Side-chain replacements in a minibinder against a PIN domain nuclease

The target was a bacterial PIN domain nuclease.

Target sequence: MRLLLDTHAFLWFITGSNKLSPSAREAFESPANTNWVSIATLWEMVIKASLGKLTLGRPFRDLVTTQLAENGFSLLQVEVDHLAALMDLPYHHRDLFDRLLVAQCTADDLALVTCDAAFSAYDVRRIW

Starting binder sequence: DDDDDDEDEEEMEELVLNEPVAMLERLLAFAQNNREKQIAIALFGMMLEDHLERGDVSPERAEEIRAEFREAAREALRRQ

Folding the sequences together gives this model.
């Protein structure tokens, strides 16, 4: 199964947080699954760091590059088809980044790893 | 604890509207070619218009922000 992490799930994974559910961690460690992180998650992290709401303790580029390589995560770029899918989504969330993740899952047939039950309003598979 | 997401969204809106060029440049830092730059510009433009249409700024200020964004986008594409 192809998994796309939301921003919280990615942060909790790379920091070793126990807020990451056992089911989510088991899914990331399964050899049957491929794990993806969206470029939109990286942008959201940069913005939160700019607001002083995210402290990483290392240069952002180094941390992300190391974590993607060490954990076998692939980076999912935003494509035109993702933007097209975004334009067709109902507004269940205010957050453009969250809606973009749903659009990427829909266009690319990915399951979304998220603890946020608000994503249940969309027609995407959730893992938590 | 997770209730901070609503406050983050409002603070992000203020940052985007007050410093649109700086925020665009941060997104562009991940773009490796002009196609990726164009997608980043389109995504930021969608976010900017969503915030402008919520009516928190005057029409004159909104047009200033749009002009600033267009100039920054044009320059970013020219740099490659």
């Amino acid at each position: 199964m192809r998994l796309l992490l939301d921003t919280h799930a990615f942060l909790w994974f790379i920091t070793g947080s126990n807020k990451l559910s056992p089911s989510a961690r088991e899914a990331f460690e399964s050899p049957a699954n491929t794990n993806w992180v969206s470029i939109a998650t990286l942008w959201e992290m940069v913005i939160k760091a700019s607001l002083g709401k995210l402290t990483l303790g290392r240069p952002f580029r180094d941390l992300v590059t190391t974590q993607l390589a060490e954990n076998g995560f692939s980076l999912l770029q935003v494509e035109v088809d993702h933007l097209a899918a975004l334009m067709d989504l109902p507004y269940h969330h205010r957050d453009l980044f969250d809606r973009l993740l749903v659009a990427q899952c829909t266009a690319d047939d990915l399951a979304l790893v998220t603890c946020d039950a608000a994503f249940s309003a969309y027609d995407v598979r959730r893992i938590w | 604890d997770d209730d901070d997401d609503d406050e983050d969204e409002e603070e992000m809106e203020e940052l985007v509207l007050n410093e649109p060029v700086a925020m665009l440049e941060r997104l562009l830092a991940f773009a490796q070619n002009n196609r990726e730059k164009q997608i980043a510009i389109a995504l930021f433009g969608m976010m900017l218009e969503d915030h402008l249409e919520r009516g928190d700024v005057s029409p004159e200020r909104a047009e200033e922000i749009r002009a600033e964004f267009r100039e920054a986008a044009r320059e970013a594409l020219r740099r490659q």

Every structure and binding outcome here was predicted from models of the complex, not measured.

Round 1 made p.Asp8Thr + p.Phe44Trp in the binder. Asp8 had formed a salt bridge with target Lys53, while Phe44 had no consistent partner. The score was essentially unchanged, and the starting sequence remained the working design. Thr8 lost the bridge and Trp44 reached target Ile47, so a loss and a gain may have cancelled.

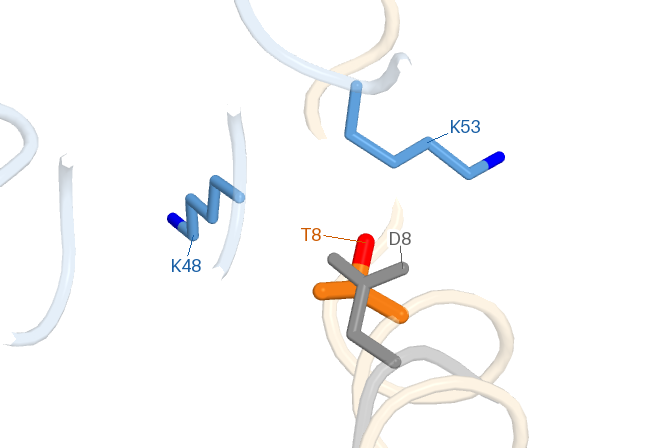
Binder p.Asp8Thr near target Lys48 and Lys53, with the old side chain gray, the new one orange and target residues blue. These views use one predicted model apiece and draw its polar contacts as dashes; the description keeps to bonds found in a majority of the models.

Round 2 tried p.Glu36Gln in helix 3, where the glutamate grazed target Gln77. The replacement was predicted to stabilize the complex and was kept. Gln36 made the same marginal contact, so the contacts did not explain the gain.

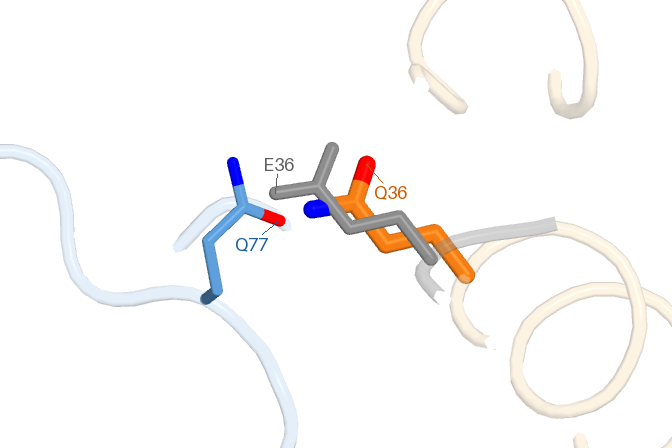
Binder p.Glu36Gln near target Gln77.

Round 3 combined p.Arg35Ile + p.Gln36Glu. Arg35 had brushed target Glu79 and Val80, and Gln36 target Gln77. The pair was inferior by the score and was dropped. No reliable binding arrangement emerged; undoing the previous gain probably contributed.

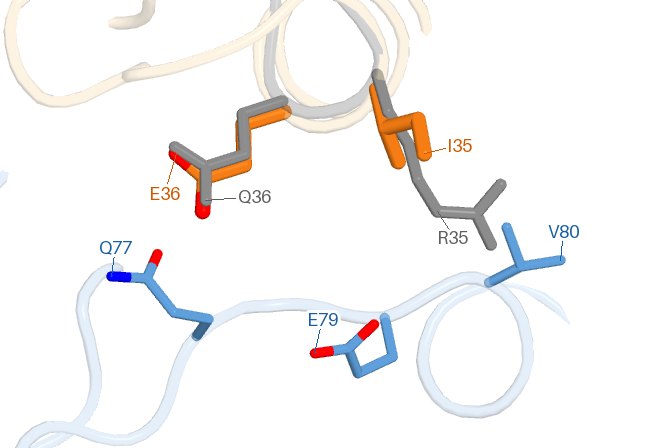
Binder p.Arg35Ile + p.Gln36Glu near target Gln77, Glu79 and Val80.

Round 4 reversed a helix 1 charge with p.Glu9Lys. Glu9 had paired with target Arg94 but lay near the acidic Asp95. Predicted binding hardly moved, and Glu9 stayed. The lysine bridged to target Asp95 and Asp98, apparently trading one charge pairing for another.

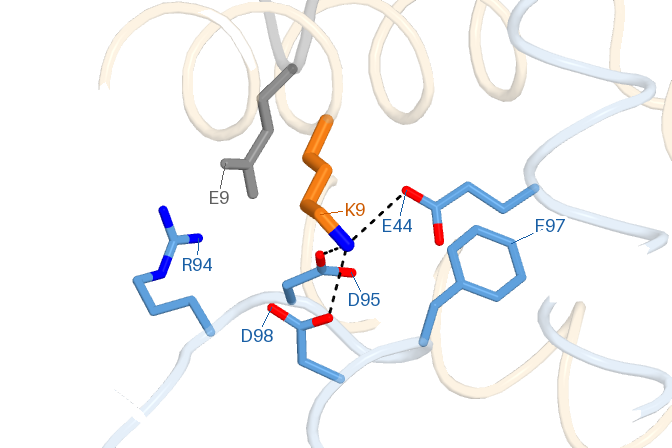
Binder p.Glu9Lys near target Arg94, Asp95 and Asp98.

Round 5 made p.Arg35Ile + p.Arg54Glu. Arg35 had skimmed target Glu79 and Val80, and Arg54 sat near the like-charged target Arg94. The combination was predicted to weaken binding and was discarded. Its placement was uncertain. Sharing Ile35 with round 3 made that replacement a suspect, though it was never tested alone.

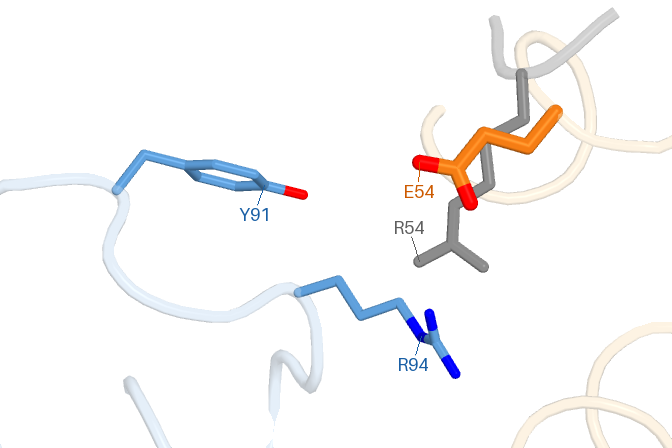
Binder p.Arg54Glu, overlaid on the earlier pose, near target Tyr91 and Arg94.

Round 6 introduced p.Leu15Met + p.Met46Ala, at residues resting on target Leu51 and Leu86 respectively. Predicted to destabilize the complex, the pair was dropped. Met15 still met target Leu51, but Ala46 had no lasting contact, suggesting that it was too short to reach Leu86.

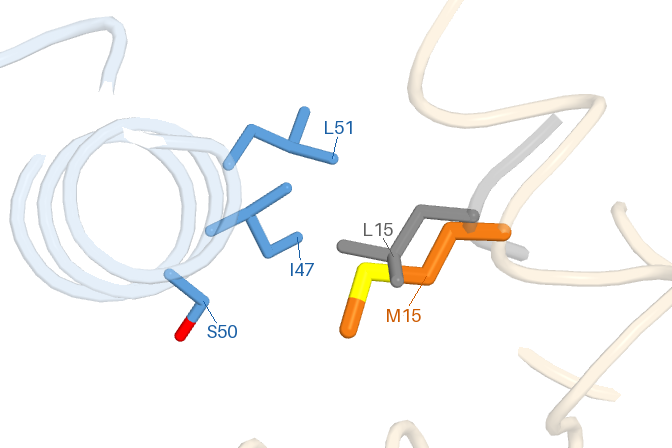
Binder p.Leu15Met near target Ile47, Ser50 and Leu51.

Round 7 changed helix 2 with p.Leu27Lys + p.Phe30Met. Leu27 had lain against target Trp43 and Ile47, and Phe30 against target Ile39, Leu42, Trp43, Val46 and Phe60. The variant was far inferior by the score and was rejected. It could not be placed confidently. Burying a lysine on this hydrophobic surface was a plausible cause, although Met30 may have contributed.

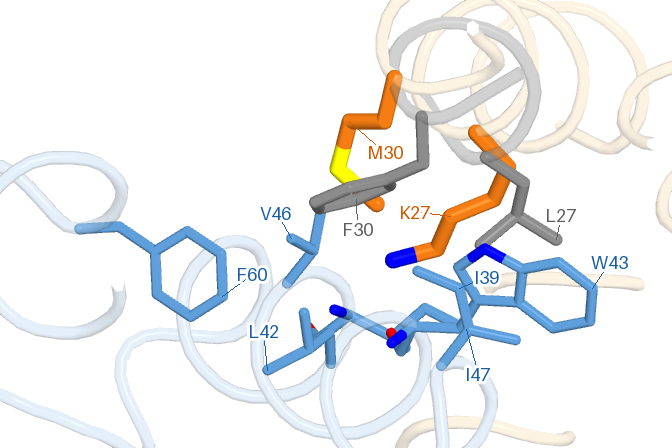
Binder p.Leu27Lys + p.Phe30Met, overlaid on the earlier pose, near target Trp43, Ile47 and Phe60.

Round 8 tested p.Ile39Thr + p.His51Phe. Binder Ile39 had touched target Val78 and Glu79, while His51 had no regular partner. The pair was predicted to strengthen binding and entered the working design. Thr39 hydrogen-bonded to the backbone of target Val78 and touched Leu83, and binder Asp50 gained a salt bridge to target Arg99. Phe51 remained unengaged, making the threonine hydroxyl the likelier, though unisolated, explanation.

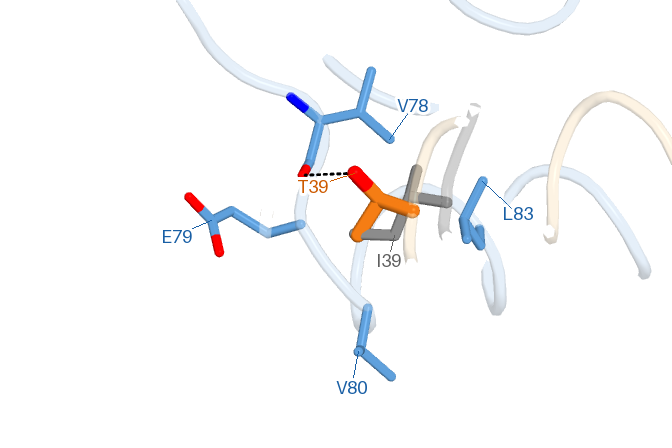
Binder p.Ile39Thr near target Val78, Glu79 and Leu83.

Round 9 made p.Glu11Phe + p.Ala40Asp. Glu11 had bridged to target Lys53, and Ala40 sat against target Trp43. The result was inferior by the score and was set aside. Phe11 met target Leu51 and Lys53, but the binder shifted and helix 3 lost contacts. Either the missing bridge or the new carboxylate against Trp43 could have been responsible.

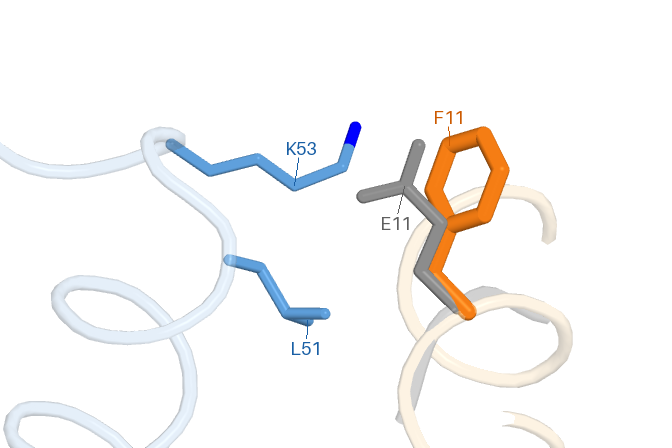
Binder p.Glu11Phe near target Leu51 and Lys53.

Round 10 tried p.Asp2Tyr at a loop residue that only just reached target Lys53. Predicted stability stayed level, and Asp2 was retained. Tyr2 found no steady partner, consistent with a peripheral position.

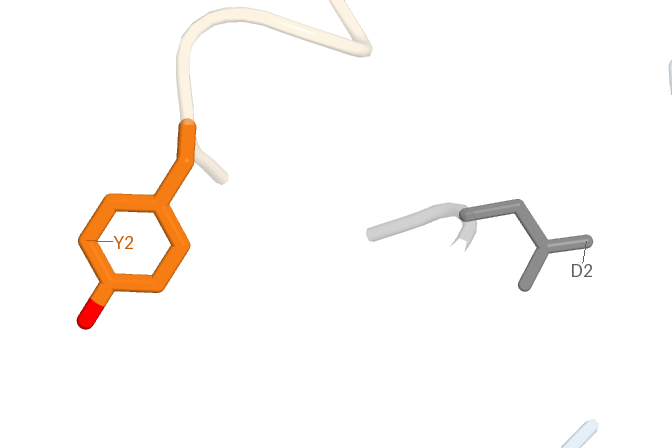
Binder p.Asp2Tyr, with the old binder overlaid on the new pose and no target residue close enough to draw.

Round 11 tested p.Glu9Leu. Glu9 had touched target Asp95 and lay near Asp98, both also acidic. The score was about the same, so the replacement was not adopted. Leu9 leaned on target Arg94 and Asp95; relieving the repulsion was apparently not enough.

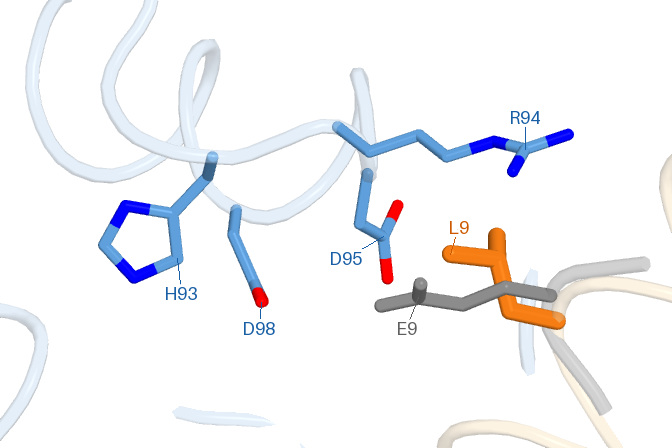
Binder p.Glu9Leu near target Arg94, Asp95 and Asp98.

Round 12 applied p.Gln36Asn to a side chain that by then rested on target Gln77. This was predicted to destabilize the complex greatly, and Gln36 stayed. The model gave no dependable arrangement. Asparagine keeps the amide but is one methylene shorter, so this result and the glutamate comparison suggested that both reach and neutrality mattered.

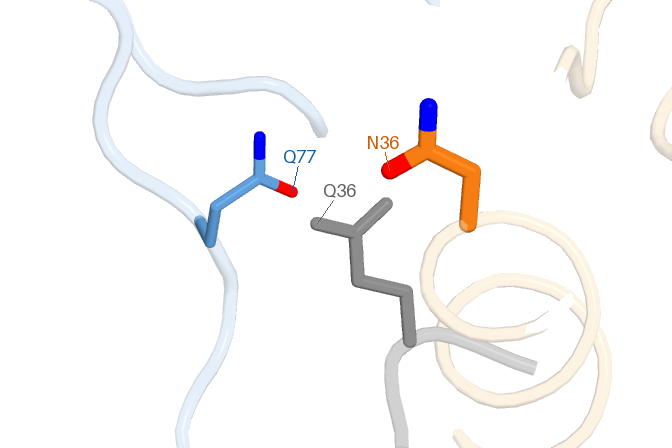
Binder p.Gln36Asn near target Gln77.

Round 13 made p.Glu9Tyr, again replacing the glutamate beside target Asp95 and Asp98. Superior by the score, this became the working design. Tyr9 spread across target Arg94, Asp95, Leu96 and Phe97, while binder Leu15 and Met23 gained contact with target Ser50. The ring probably helped by covering hydrophobic surface that neither lysine nor leucine had engaged.

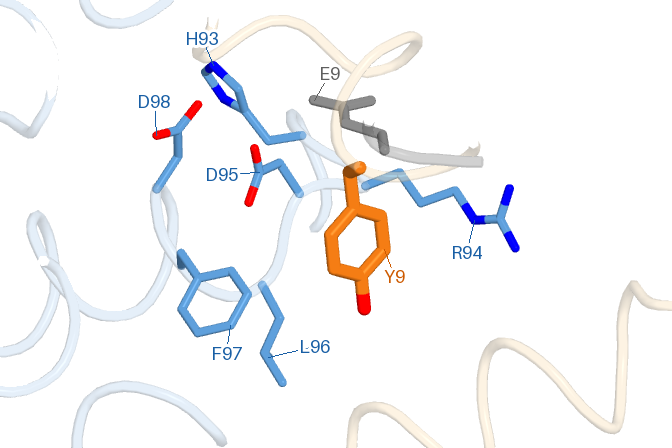
Binder p.Glu9Tyr near target Arg94, Asp95, Leu96 and Phe97.

Round 14 combined p.Leu15Phe + p.Asp50His. Leu15 had touched target Ser50 and Leu51, and Asp50 was then paired with target Arg94. The replacements were predicted to weaken binding sharply and were discarded. Phe15 kept the same partners, whereas His50 merely grazed target Tyr91. The lost salt bridge was a likely cost, but the bulk of Phe15 could not be excluded.

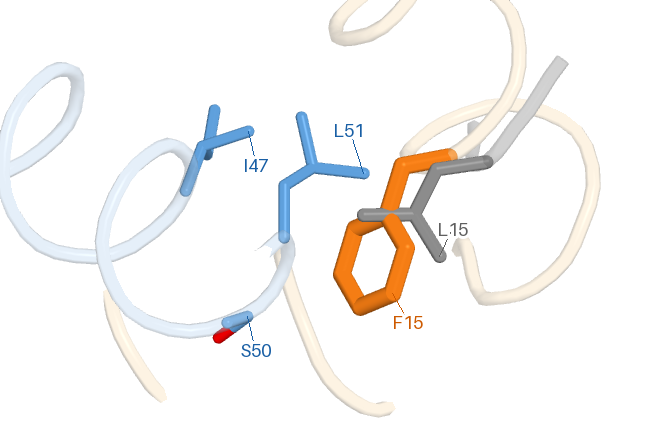
Binder p.Leu15Phe near target Ile47, Ser50 and Leu51.

Round 15 tried p.Glu11Ala at the glutamate paired with target Lys53. It proved inferior by the score and was not kept. Ala11 scarcely reached target Leu51 and Lys53, and other binder contacts with target Lys48 and Ser50 disappeared. The bridge may have held helix 1 in place.

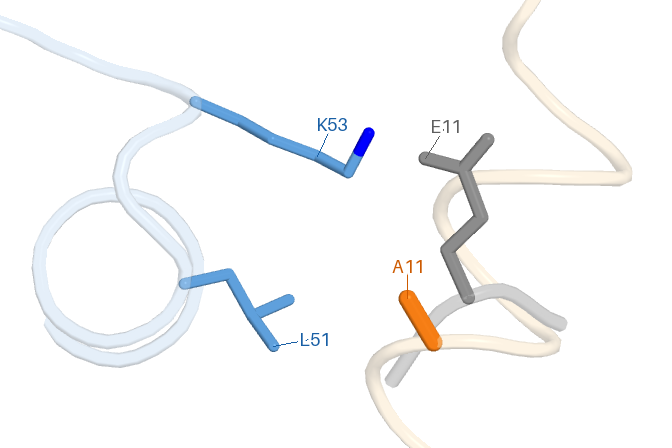
Binder p.Glu11Ala near target Leu51 and Lys53.

Round 16 introduced p.Ala40Phe where the alanine met target Trp43. The prediction was a destabilized complex, so Ala40 stayed. Phe40 added contact with target Ile39, but the binder lost packing at target Lys48 and Ser50. The larger side chain may have levered those regions apart.

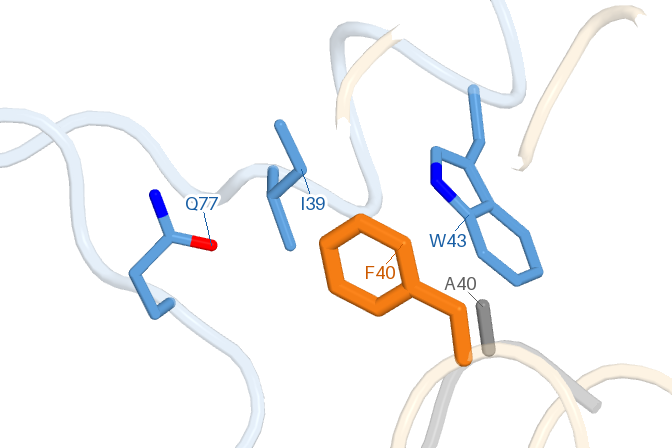
Binder p.Ala40Phe near target Ile39, Trp43 and Gln77.

Round 17 made p.Tyr9Gln + p.Glu11Ala. Tyr9 had covered target Arg94 through Phe97, and Glu11 had bridged to target Lys53. The pair was predicted to weaken binding and was dropped. Gln9 only brushed target Asp95, and Ala11 touched target Leu51 without the bridge. Because Ala11 alone had been unfavorable, the cost of losing the ring was unclear.

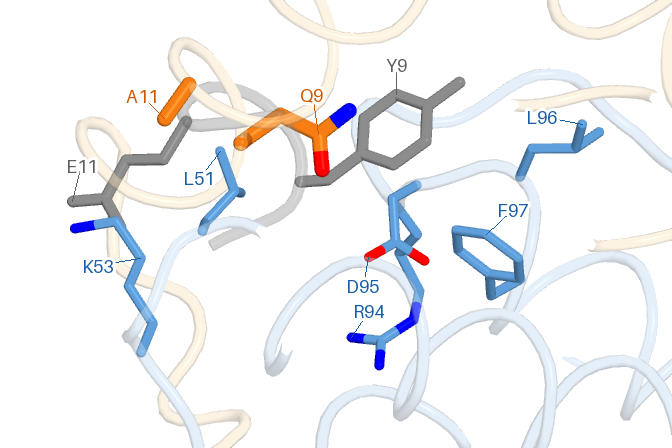
Binder p.Tyr9Gln + p.Glu11Ala near target Leu51, Lys53, Asp95 and Phe97.

Round 18 tested p.Met47Arg, where the methionine lay against target Phe97. Far inferior by the score, it was rejected. No trustworthy placement was found, plausibly because a charged group suited this nonpolar patch poorly.

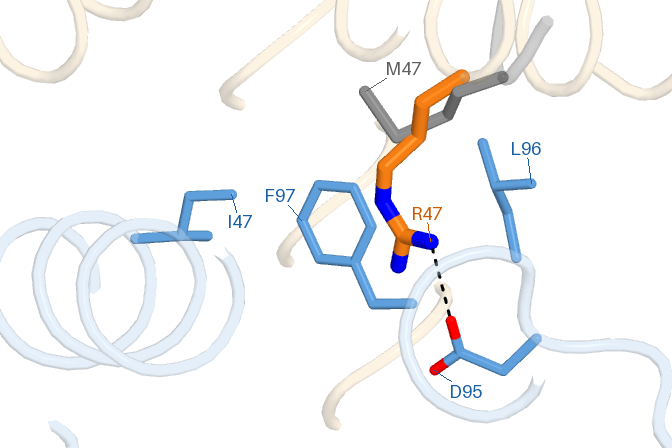
Binder p.Met47Arg near target Ile47, Leu96 and Phe97.

Round 19 paired p.Phe30Leu + p.Leu43Phe. Phe30 had contacted target Ile39, Leu42, Trp43, Val46 and Phe60, and binder Leu43 had touched target Trp43, Leu96 and Leu100. The pair was predicted to strengthen binding greatly and was kept. Leu30 retained target Ile39, Leu42 and Phe60, while Phe43 added target Leu86 and Phe97 to the leucine's partners. The ring probably filled this hydrophobic pocket more completely, perhaps helped by a smaller residue at position 30, but neither replacement was tested alone.

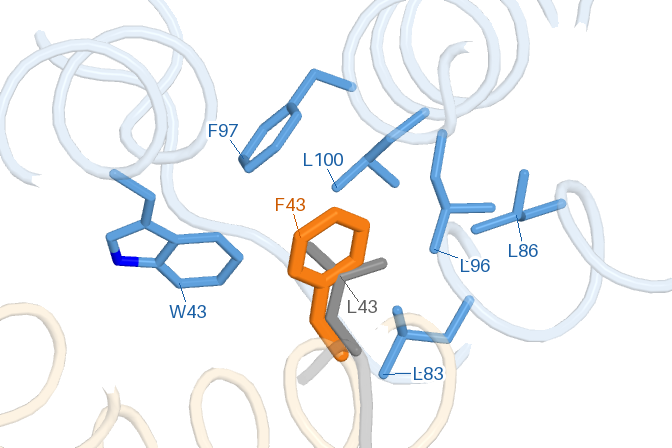
Binder p.Leu43Phe near target Trp43, Leu86, Leu96, Phe97 and Leu100.

The round 19 design was the best overall, far superior to the start by the score, with a confidently modeled interface. It carried p.Glu9Tyr + p.Phe30Leu + p.Glu36Gln + p.Ile39Thr + p.Leu43Phe + p.His51Phe.

Final binder sequence: DDDDDDEDYEEMEELVLNEPVAMLERLLALAQNNRQKQTAIAFFGMMLEDFLERGDVSPERAEEIRAEFREAAREALRRQ

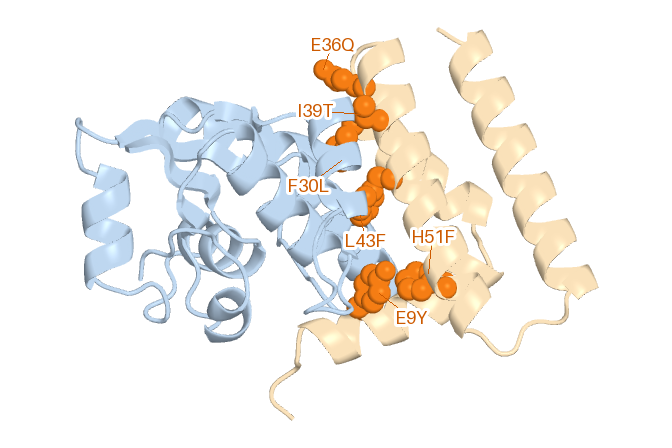
The final complex, with the target pale blue, the binder pale orange and side chains that differ from the start as orange spheres.

The predictions favored a hydrophobic center built around target Trp43, Leu96 and Phe97. On the binder, that meant aromatic rings at positions 9 and 43, the latter together with Leu30, nonpolar side chains at 27, 46 and 47, and a small residue at 40. Around it they favored specific polar partners: binder Glu11 for target Lys53, Gln36 for target Gln77, and probably Thr39 for the backbone of target Val78.

They disfavored arginine at binder position 47, bulk at 40, alanine at 11, and a shorter or acidic residue at 36. Paired replacements also argued, less firmly, against charge at 27 or 40, shortening Met46, and giving up Arg35 or Asp50.